A nanobody against a Ligilactobacillus bacteriocin immunity protein

The starting design is a nanobody of 121 residues, modelled against a largely helical surface of a bacteriocin immunity protein from Ligilactobacillus. However plausible, the structures and binding effects described here are all computed, not measured.

Target sequence: MEEKITENEIVRESYNFILDSSITDNERKAFINFKNSLGVGTEFSSALLDLSGDLRQIAVKNISKHVGLTPNVSEFYQKIVNYGQIKLNWARGLASYGMLF

Starting design: EVQLVESGGGLVQPGGSLRLSCAASGFTLNYGVSIGWVRRAPGKGEELVAYLEIGSGYTDYADSVKGRFTISADISKNTAYLQMNSLRVEDTAVYYCAKINLGSSDPIDHWGQGTLVTVSS

Predicted structure:
């Protein structure tokens, strides 16, 4: 039985990462930006696209160093990409992030 | 077996252009696949100069090459490209095509053998 991650679970996991000492400063910054966007009323789908784009950018910058995202952040990234395929408005997302399908 | 074969390198004058090709075999350049171009200059580390995510079309470039280099792919030929314009002496390097997996502990999954680009008068 497939379990779908909910909006509330995404928010909770993102906030837990802010407090997680094992993630990188750049990763933490991406989660803080996500929290702040939601705090000023940015629509959830738009804020999530920004978060996934920030994490992708971090991963891309580290390619030449042979370093990926922190393992727990990498797992979370896959979850929010999959959530985006199911939930996000295709037209709104296609221009910004290339994660929408 | 996954293989990436680069070609198109050579000697070119400053301001010139080259197009590098990366022929892929053992996998298909389709949705979910990412390709990068990495360069190594003598005495310098690796630099990712261009990144392409096939399905989404997302691209990213090193600041040193923005506006001058363009990454692309032809899925029907299973080949990626790097168009390099307005070349400078500092672009002299061995250029490698790389299959990229952002979910991996080492995101460079496979490399080609490299192709030498020399920019000199």
């Amino acid at each position: 039985m497939e379990e779908k991650i909910t909006e509330n679970e995404i928010v909770r996991e993102s906030y837990n990462f802010i407090l997680d000492s094992s993630i990188t400063d750049n990763e933490r910054k991406a989660f803080i930006n996500f929290k702040n966007s939601l705090g000023v009323g940015t629509e959830f789908s738009s804020a999530l696209l920004d978060l996934s784009g920030d994490l992708r950018q971090i991963a891309v910058k580290n390619i030449s160093k042979h370093v990926g995202l922190t393992p727990n952040v990498s797992e979370f990234y896959q979850k929010i990409v999959n959530y985006g395929q199911i939930k996000l408005n295709w037209a709104r997302g296609l221009a910004s992030y290339g994660m929408l399908f | 077996e996954v293989q990436l074969v680069e070609s198109g390198g050579g000697l070119v004058q400053p301001g010139g252009s080259l197009r590098l090709s990366c022929a892929a075999s053992g996998f298909t350049l389709n949705y979910g696949v990412s390709i990068g171009w990495v360069r190594r200059a003598p005495g310098k580390g690796e630099e990712l100069v261009a990144y392409l995510e096939i399905g989404s079309g997302y691209t990213d470039y090193a600041d040193s090459v923005k506006g001058r280099f363009t990454i692309s792919a032809d899925i029907s030929k299973n080949t990626a490209y790097l168009q390099m314009n307005s070349l400078r002496v500092e672009d002299t390097a061995v250029y490698y095509c790389a299959k990229i997996n952002l979910g991996s502990s080492d995101p460079i999954d496979h490399w080609g053998q490299g192709t030498l680009v020399t920019v000199s008068s």

Numbering is sequential along each chain. The binder gathers L48, Y51, I100, L102, P107 and I108 around target I63. Its CDR3 and framework residues E46 and W111 meet the target loop bearing H66, while E53 and Y58 of CDR2 engage target R56. Each mutant is made from, and compared with, the parent sequence, meaning the best design so far. Mutated positions always belong to the binder.

1. The mutations are I to M at position 100 and I to R at position 108. Both CDR3 isoleucines rest on target I63, and I108 also meets target H66. Predicted affinity declines steeply from the parent sequence. No reliable pose emerges, perhaps because arginine brings charge into a nonpolar cluster, though either mutation could be responsible.

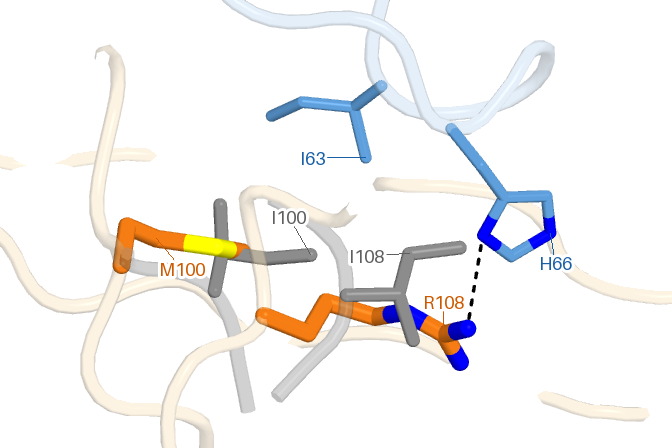
I to M at position 100 and I to R at position 108 near target I63 and H66, with old side chains gray, new ones orange and target residues blue. In every panel, a dashed line is a polar contact in that particular model; the text counts only contacts that most of the models share.

2. This mutant carries E to Q at position 53 and L to R at position 102. E53 forms a salt bridge with target R56, and L102 covers target A59, V60 and I63. With these mutations, the complex is expected to be far less stable. Its geometry is uncertain, but losing an ion pair and charging a hydrophobic contact are both plausible costs.

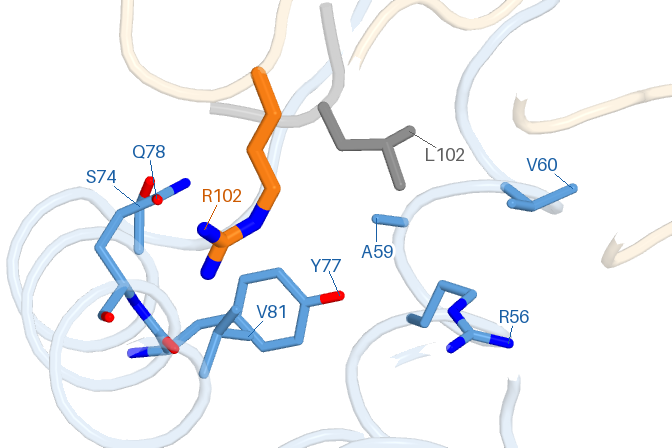
L to R at position 102, overlaid on the parent pose, near target R56, A59, V60 and Y77.

3. I to R at position 100 and L to I at position 102 alter side chains that share target I63. The prediction is a much worse binder. Its placement is unresolved; arginine's charge, or isoleucine's branching near the backbone, may spoil the fit.

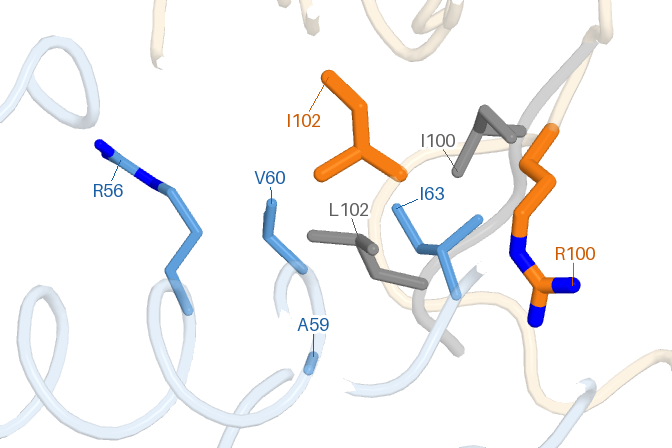
I to R at position 100 and L to I at position 102, overlaid on the parent pose, near target V60 and I63.

4. G to D at position 103 accompanies P to H at position 107. The glycine backbone hydrogen-bonds to target S74, and the proline nestles against target I63, H66 and V67. Given this pair, the model expects greatly diminished binding. No dependable contacts can be assigned, and either larger, polar side chain may be hard to accommodate.

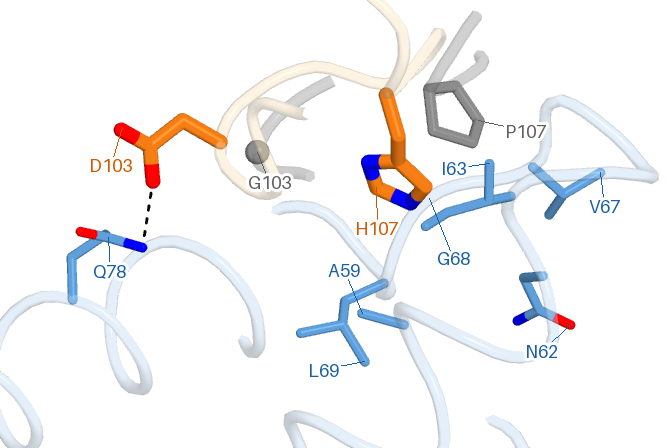
G to D at position 103 and P to H at position 107 near target I63, V67 and Q78.

5. The mutations are Y to R at position 58 and D to T at position 106. Y58 lies against target R56, while D106 touches and hydrogen-bonds to target H66. After these changes, the binder shows a predicted loss in affinity. The pose is doubtful; repulsion between arginines or a lost hydrogen bond could contribute.

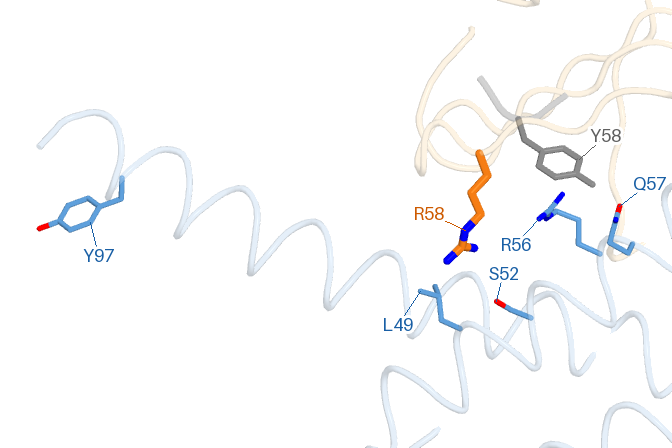
Y to R at position 58 near target S52, R56 and Q57.

6. E to W at position 53 replaces the ionic partner of target R56, and P to L at position 107 replaces the ring against target I63, H66 and V67. Computed affinity falls far below that of the parent sequence. Without a trustworthy pose, this mutant alone cannot separate the loss of charge from the loss of proline.

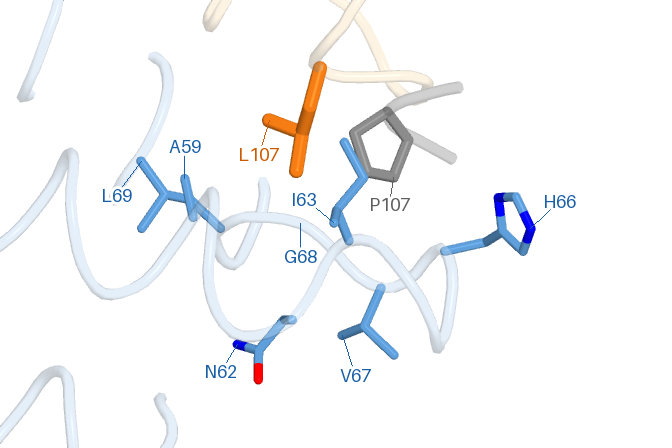
P to L at position 107 near target I63, H66, V67 and L69.

7. P to L at position 107 now stands alone, at the same contact with target I63, H66 and V67. With this mutation, the complex is predicted to be less stable. No clear pose results. Leucine is also nonpolar, so proline's shape or backbone restraint probably matters. The steeper fall in mutant 6 suggests that tryptophan at position 53 adds its own penalty.

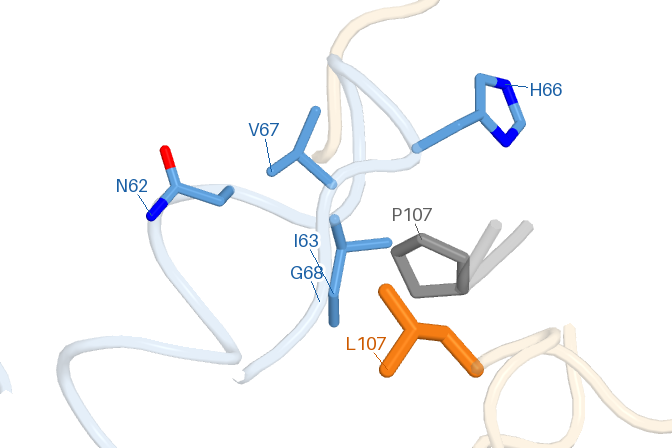
P to L at position 107 near target N62, I63, H66 and V67.

8. S to H at position 56 changes a CDR2 residue with no consistent target contact. The prediction is essentially no change in binding, and the parent sequence stays. The pose shifts, with H56 grazing target Q85 and binder Y31 settling against it, apparently for no net benefit.

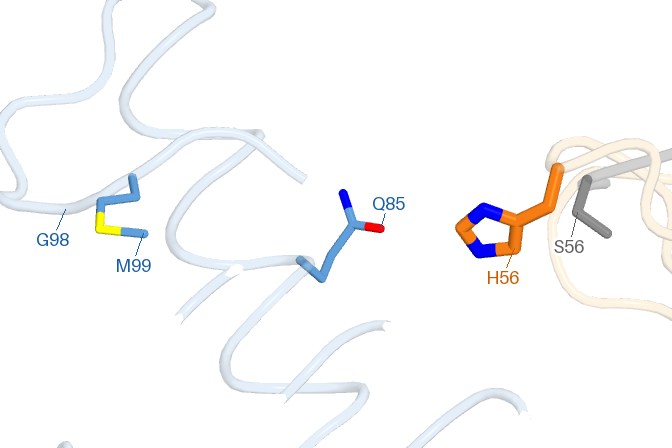
S to H at position 56 near target Q85, G98 and M99.

9. Y to F at position 51 joins L to D at position 102. Both original residues cover target V60 and I63, and L102 also reaches target A59. Given these mutations, the model expects sharply diminished binding. The arrangement is uncertain. Burying a carboxylate seems costlier than removing a hydroxyl, but neither is tested alone.

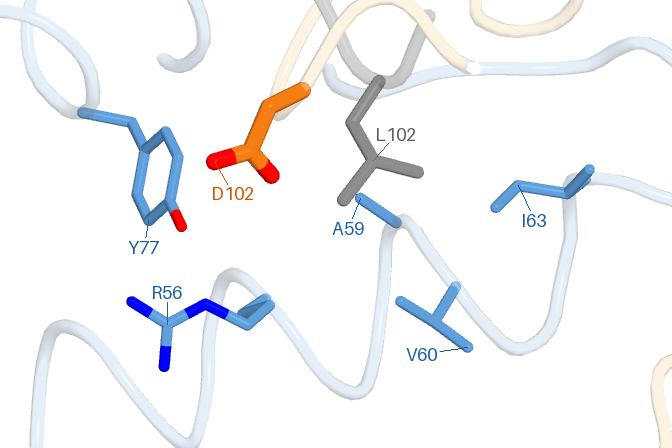
L to D at position 102 near target A59, V60 and I63.

10. S to R at position 105 is paired with P to L at position 107. S105 makes a backbone-to-backbone hydrogen bond with target G68, beside the proline's seat on target I63, H66 and V67. After both mutations, the binder is predicted to lose affinity. It has no settled pose, and the leucine, similarly costly alone, could account for the decline.

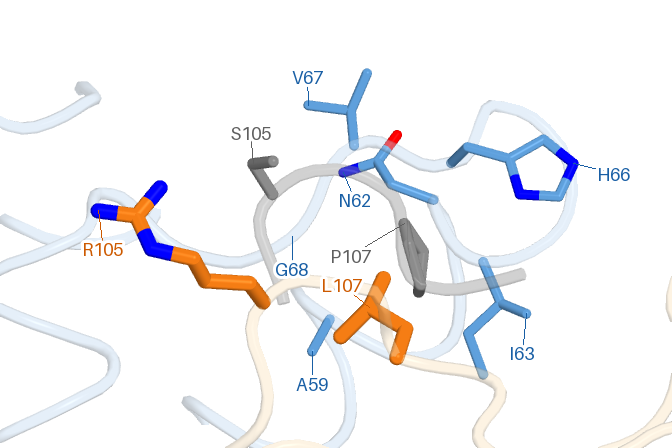
S to R at position 105 and P to L at position 107 near target I63, H66 and G68.

11. P to K at position 107 puts a flexible, charged chain where proline meets target I63, H66 and V67. Predicted affinity drops far below that of the parent sequence. The contacts cannot be placed, but a fall greater than leucine's suggests that charge compounds the loss of the ring.

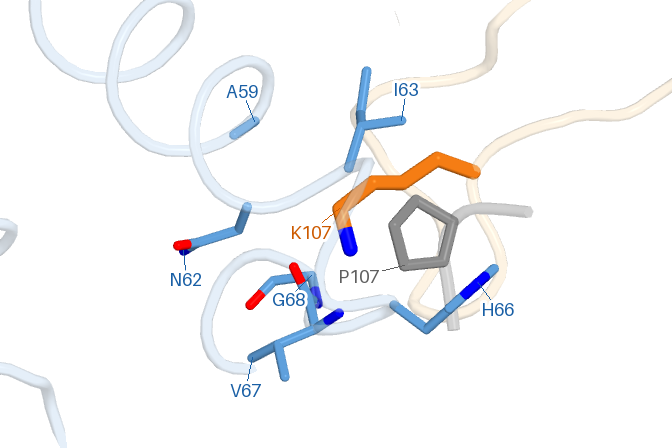
P to K at position 107 near target I63, H66 and V67.

12. Y to P at position 31 and G to N at position 32 change CDR1 residues that make no lasting target contact. With this pair, the complex is expected to be more stable, and the mutant becomes the parent sequence. The pose shifts, yet neither new residue steadily touches the target, so contacts do not explain the gain.

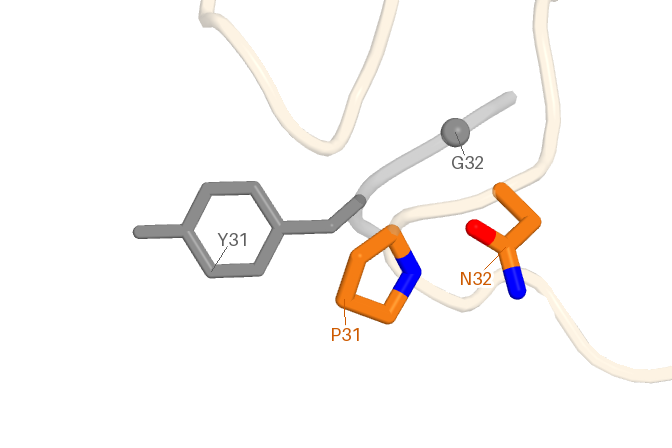
Y to P at position 31 and G to N at position 32, with no target residue close enough to draw.

13. The mutations are S to L at position 105 and D to Y at position 106. The S105 backbone bonds to target G68, and D106 hydrogen-bonds to target H66. The prediction is a far worse binder. No convincing pose is found; bulkier side chains may disrupt the close polar fit along this target loop.

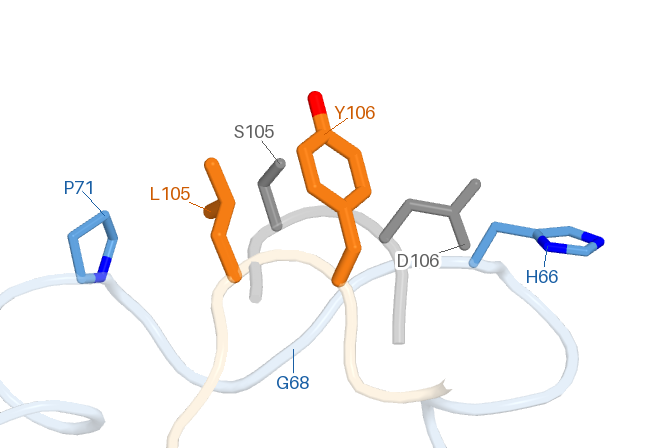
S to L at position 105 and D to Y at position 106 near target H66, G68 and P71.

14. S to D at position 56 comes with S to L at position 104. In the current parent sequence, these serines only brush target R56 and G68, respectively. Given both mutations, the model expects improved binding, and both are carried forward. D56 forms a salt bridge with target R56, while L104 still only skims target G68. Binder E46 gains packing against target H66 as binder I108 loses it. The ion pair is the likelier cause, though it is not isolated here.

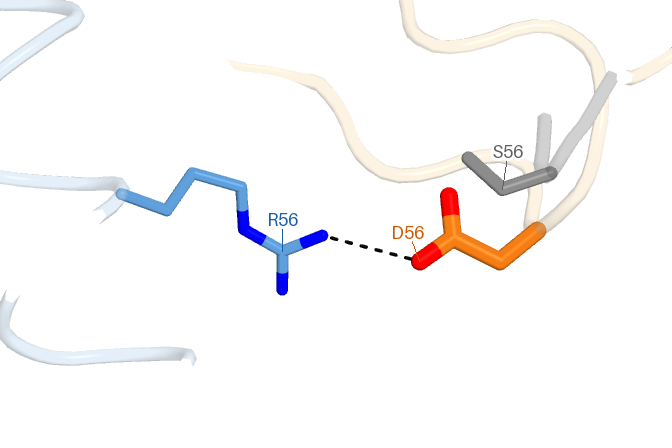
S to D at position 56 beside target R56.

15. P to Y at position 31 and D to S at position 56 restore starting residues. P31 has no regular target partner, whereas D56 pairs with target R56. After these mutations, the binder shows a predicted loss in affinity. Y31 makes no steady contact and S56 scarcely reaches the arginine, which points to the missing salt bridge without excluding a CDR1 effect.

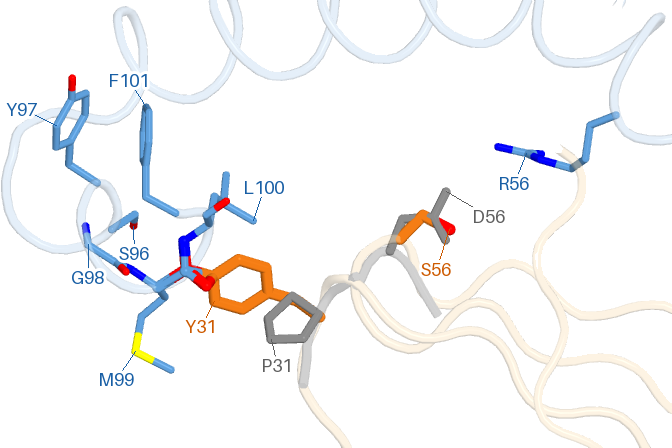
P to Y at position 31 and D to S at position 56, with target R56 and S96 through F101.

16. G to L at position 103 adds a side chain where the backbone hydrogen-bonds to target S74. Predicted affinity improves on the parent sequence, and the mutation is kept. L103 retains that bond and lies against target Y77 and Q78, probably helping by burying more surface. Binder P107 now also meets target G68, while binder E53 loses packing against target R56 but keeps its salt bridge.

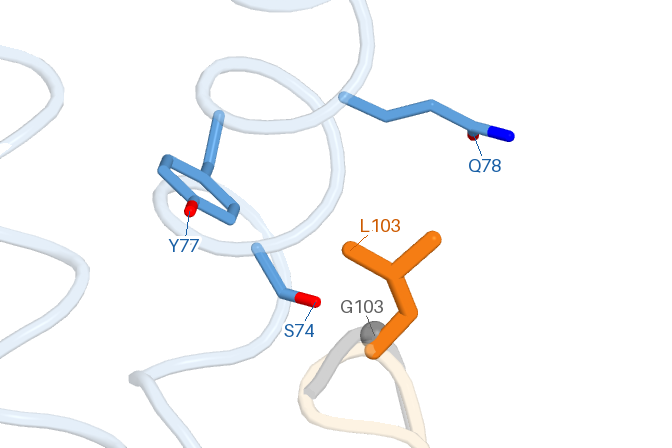
G to L at position 103 near target S74, Y77 and Q78.

17. The mutations are I to Y at position 100 and L to W at position 102. I100 touches target I63, and L102 spans target A59, V60 and I63. With both aromatics, the complex is predicted to be much less stable. Its structure is unresolved, and the rings may be too large for this patch.

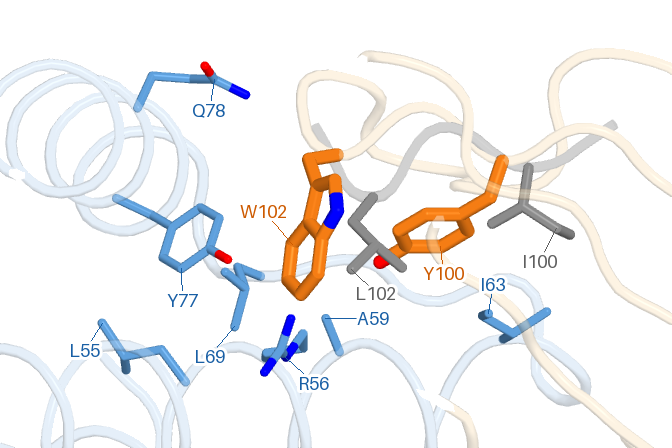
I to Y at position 100 and L to W at position 102 near target A59, I63 and Y77.

18. D to W at position 56 replaces a carboxylate paired with target R56. The prediction is a worse binder. W56 hydrogen-bonds to target Q85 and leans on target L88, and binder Y58 gains a hydrogen bond to target Q57. These contacts apparently do not repay the lost salt bridge.

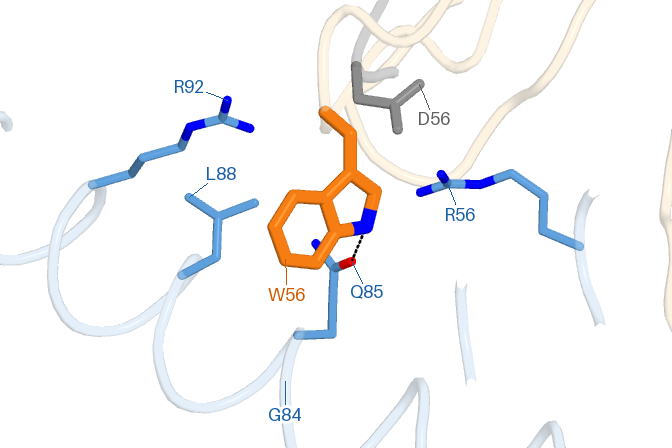
D to W at position 56 near target R56, Q85 and L88.

Mutant 16 ranks best overall, with predicted binding far better than that of the starting design. It carries P31, N32, D56, L103 and L104, and its interface is modelled with confidence.

Final design: EVQLVESGGGLVQPGGSLRLSCAASGFTLNPNVSIGWVRRAPGKGEELVAYLEIGDGYTDYADSVKGRFTISADISKNTAYLQMNSLRVEDTAVYYCAKINLLLSDPIDHWGQGTLVTVSS

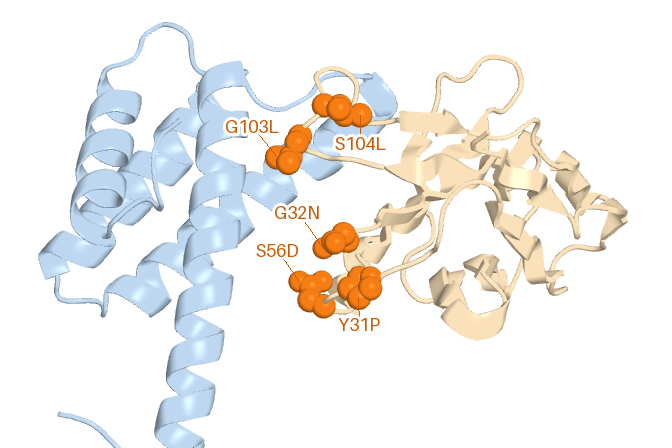
The final complex, with the target pale blue, the binder pale orange and side chains that differ from the start as orange spheres.

The predictions favor a binder that covers target A59, V60 and I63 with a closely fitted nonpolar cluster: aliphatic I100, L102 and I108, aromatic Y51 and the compact ring of P107. Target R56 is best matched by acidic residues at binder positions 53 and 56, with Y58 alongside. The target loop takes hydrogen bonds at H66 from binder E46 and D106, and at G68 from the backbone of binder S105. Leucine at position 103 extends the interface to target Y77 and Q78, and the binder pair P31 and N32 is favored for reasons the contacts leave open.

The predictions disfavor leucine or lysine in place of binder P107, and tryptophan in place of either acid facing target R56. Charged residues or added aromatic bulk at positions 100 and 102, and arginine at 108, also appear best avoided, although that evidence comes only from paired mutations.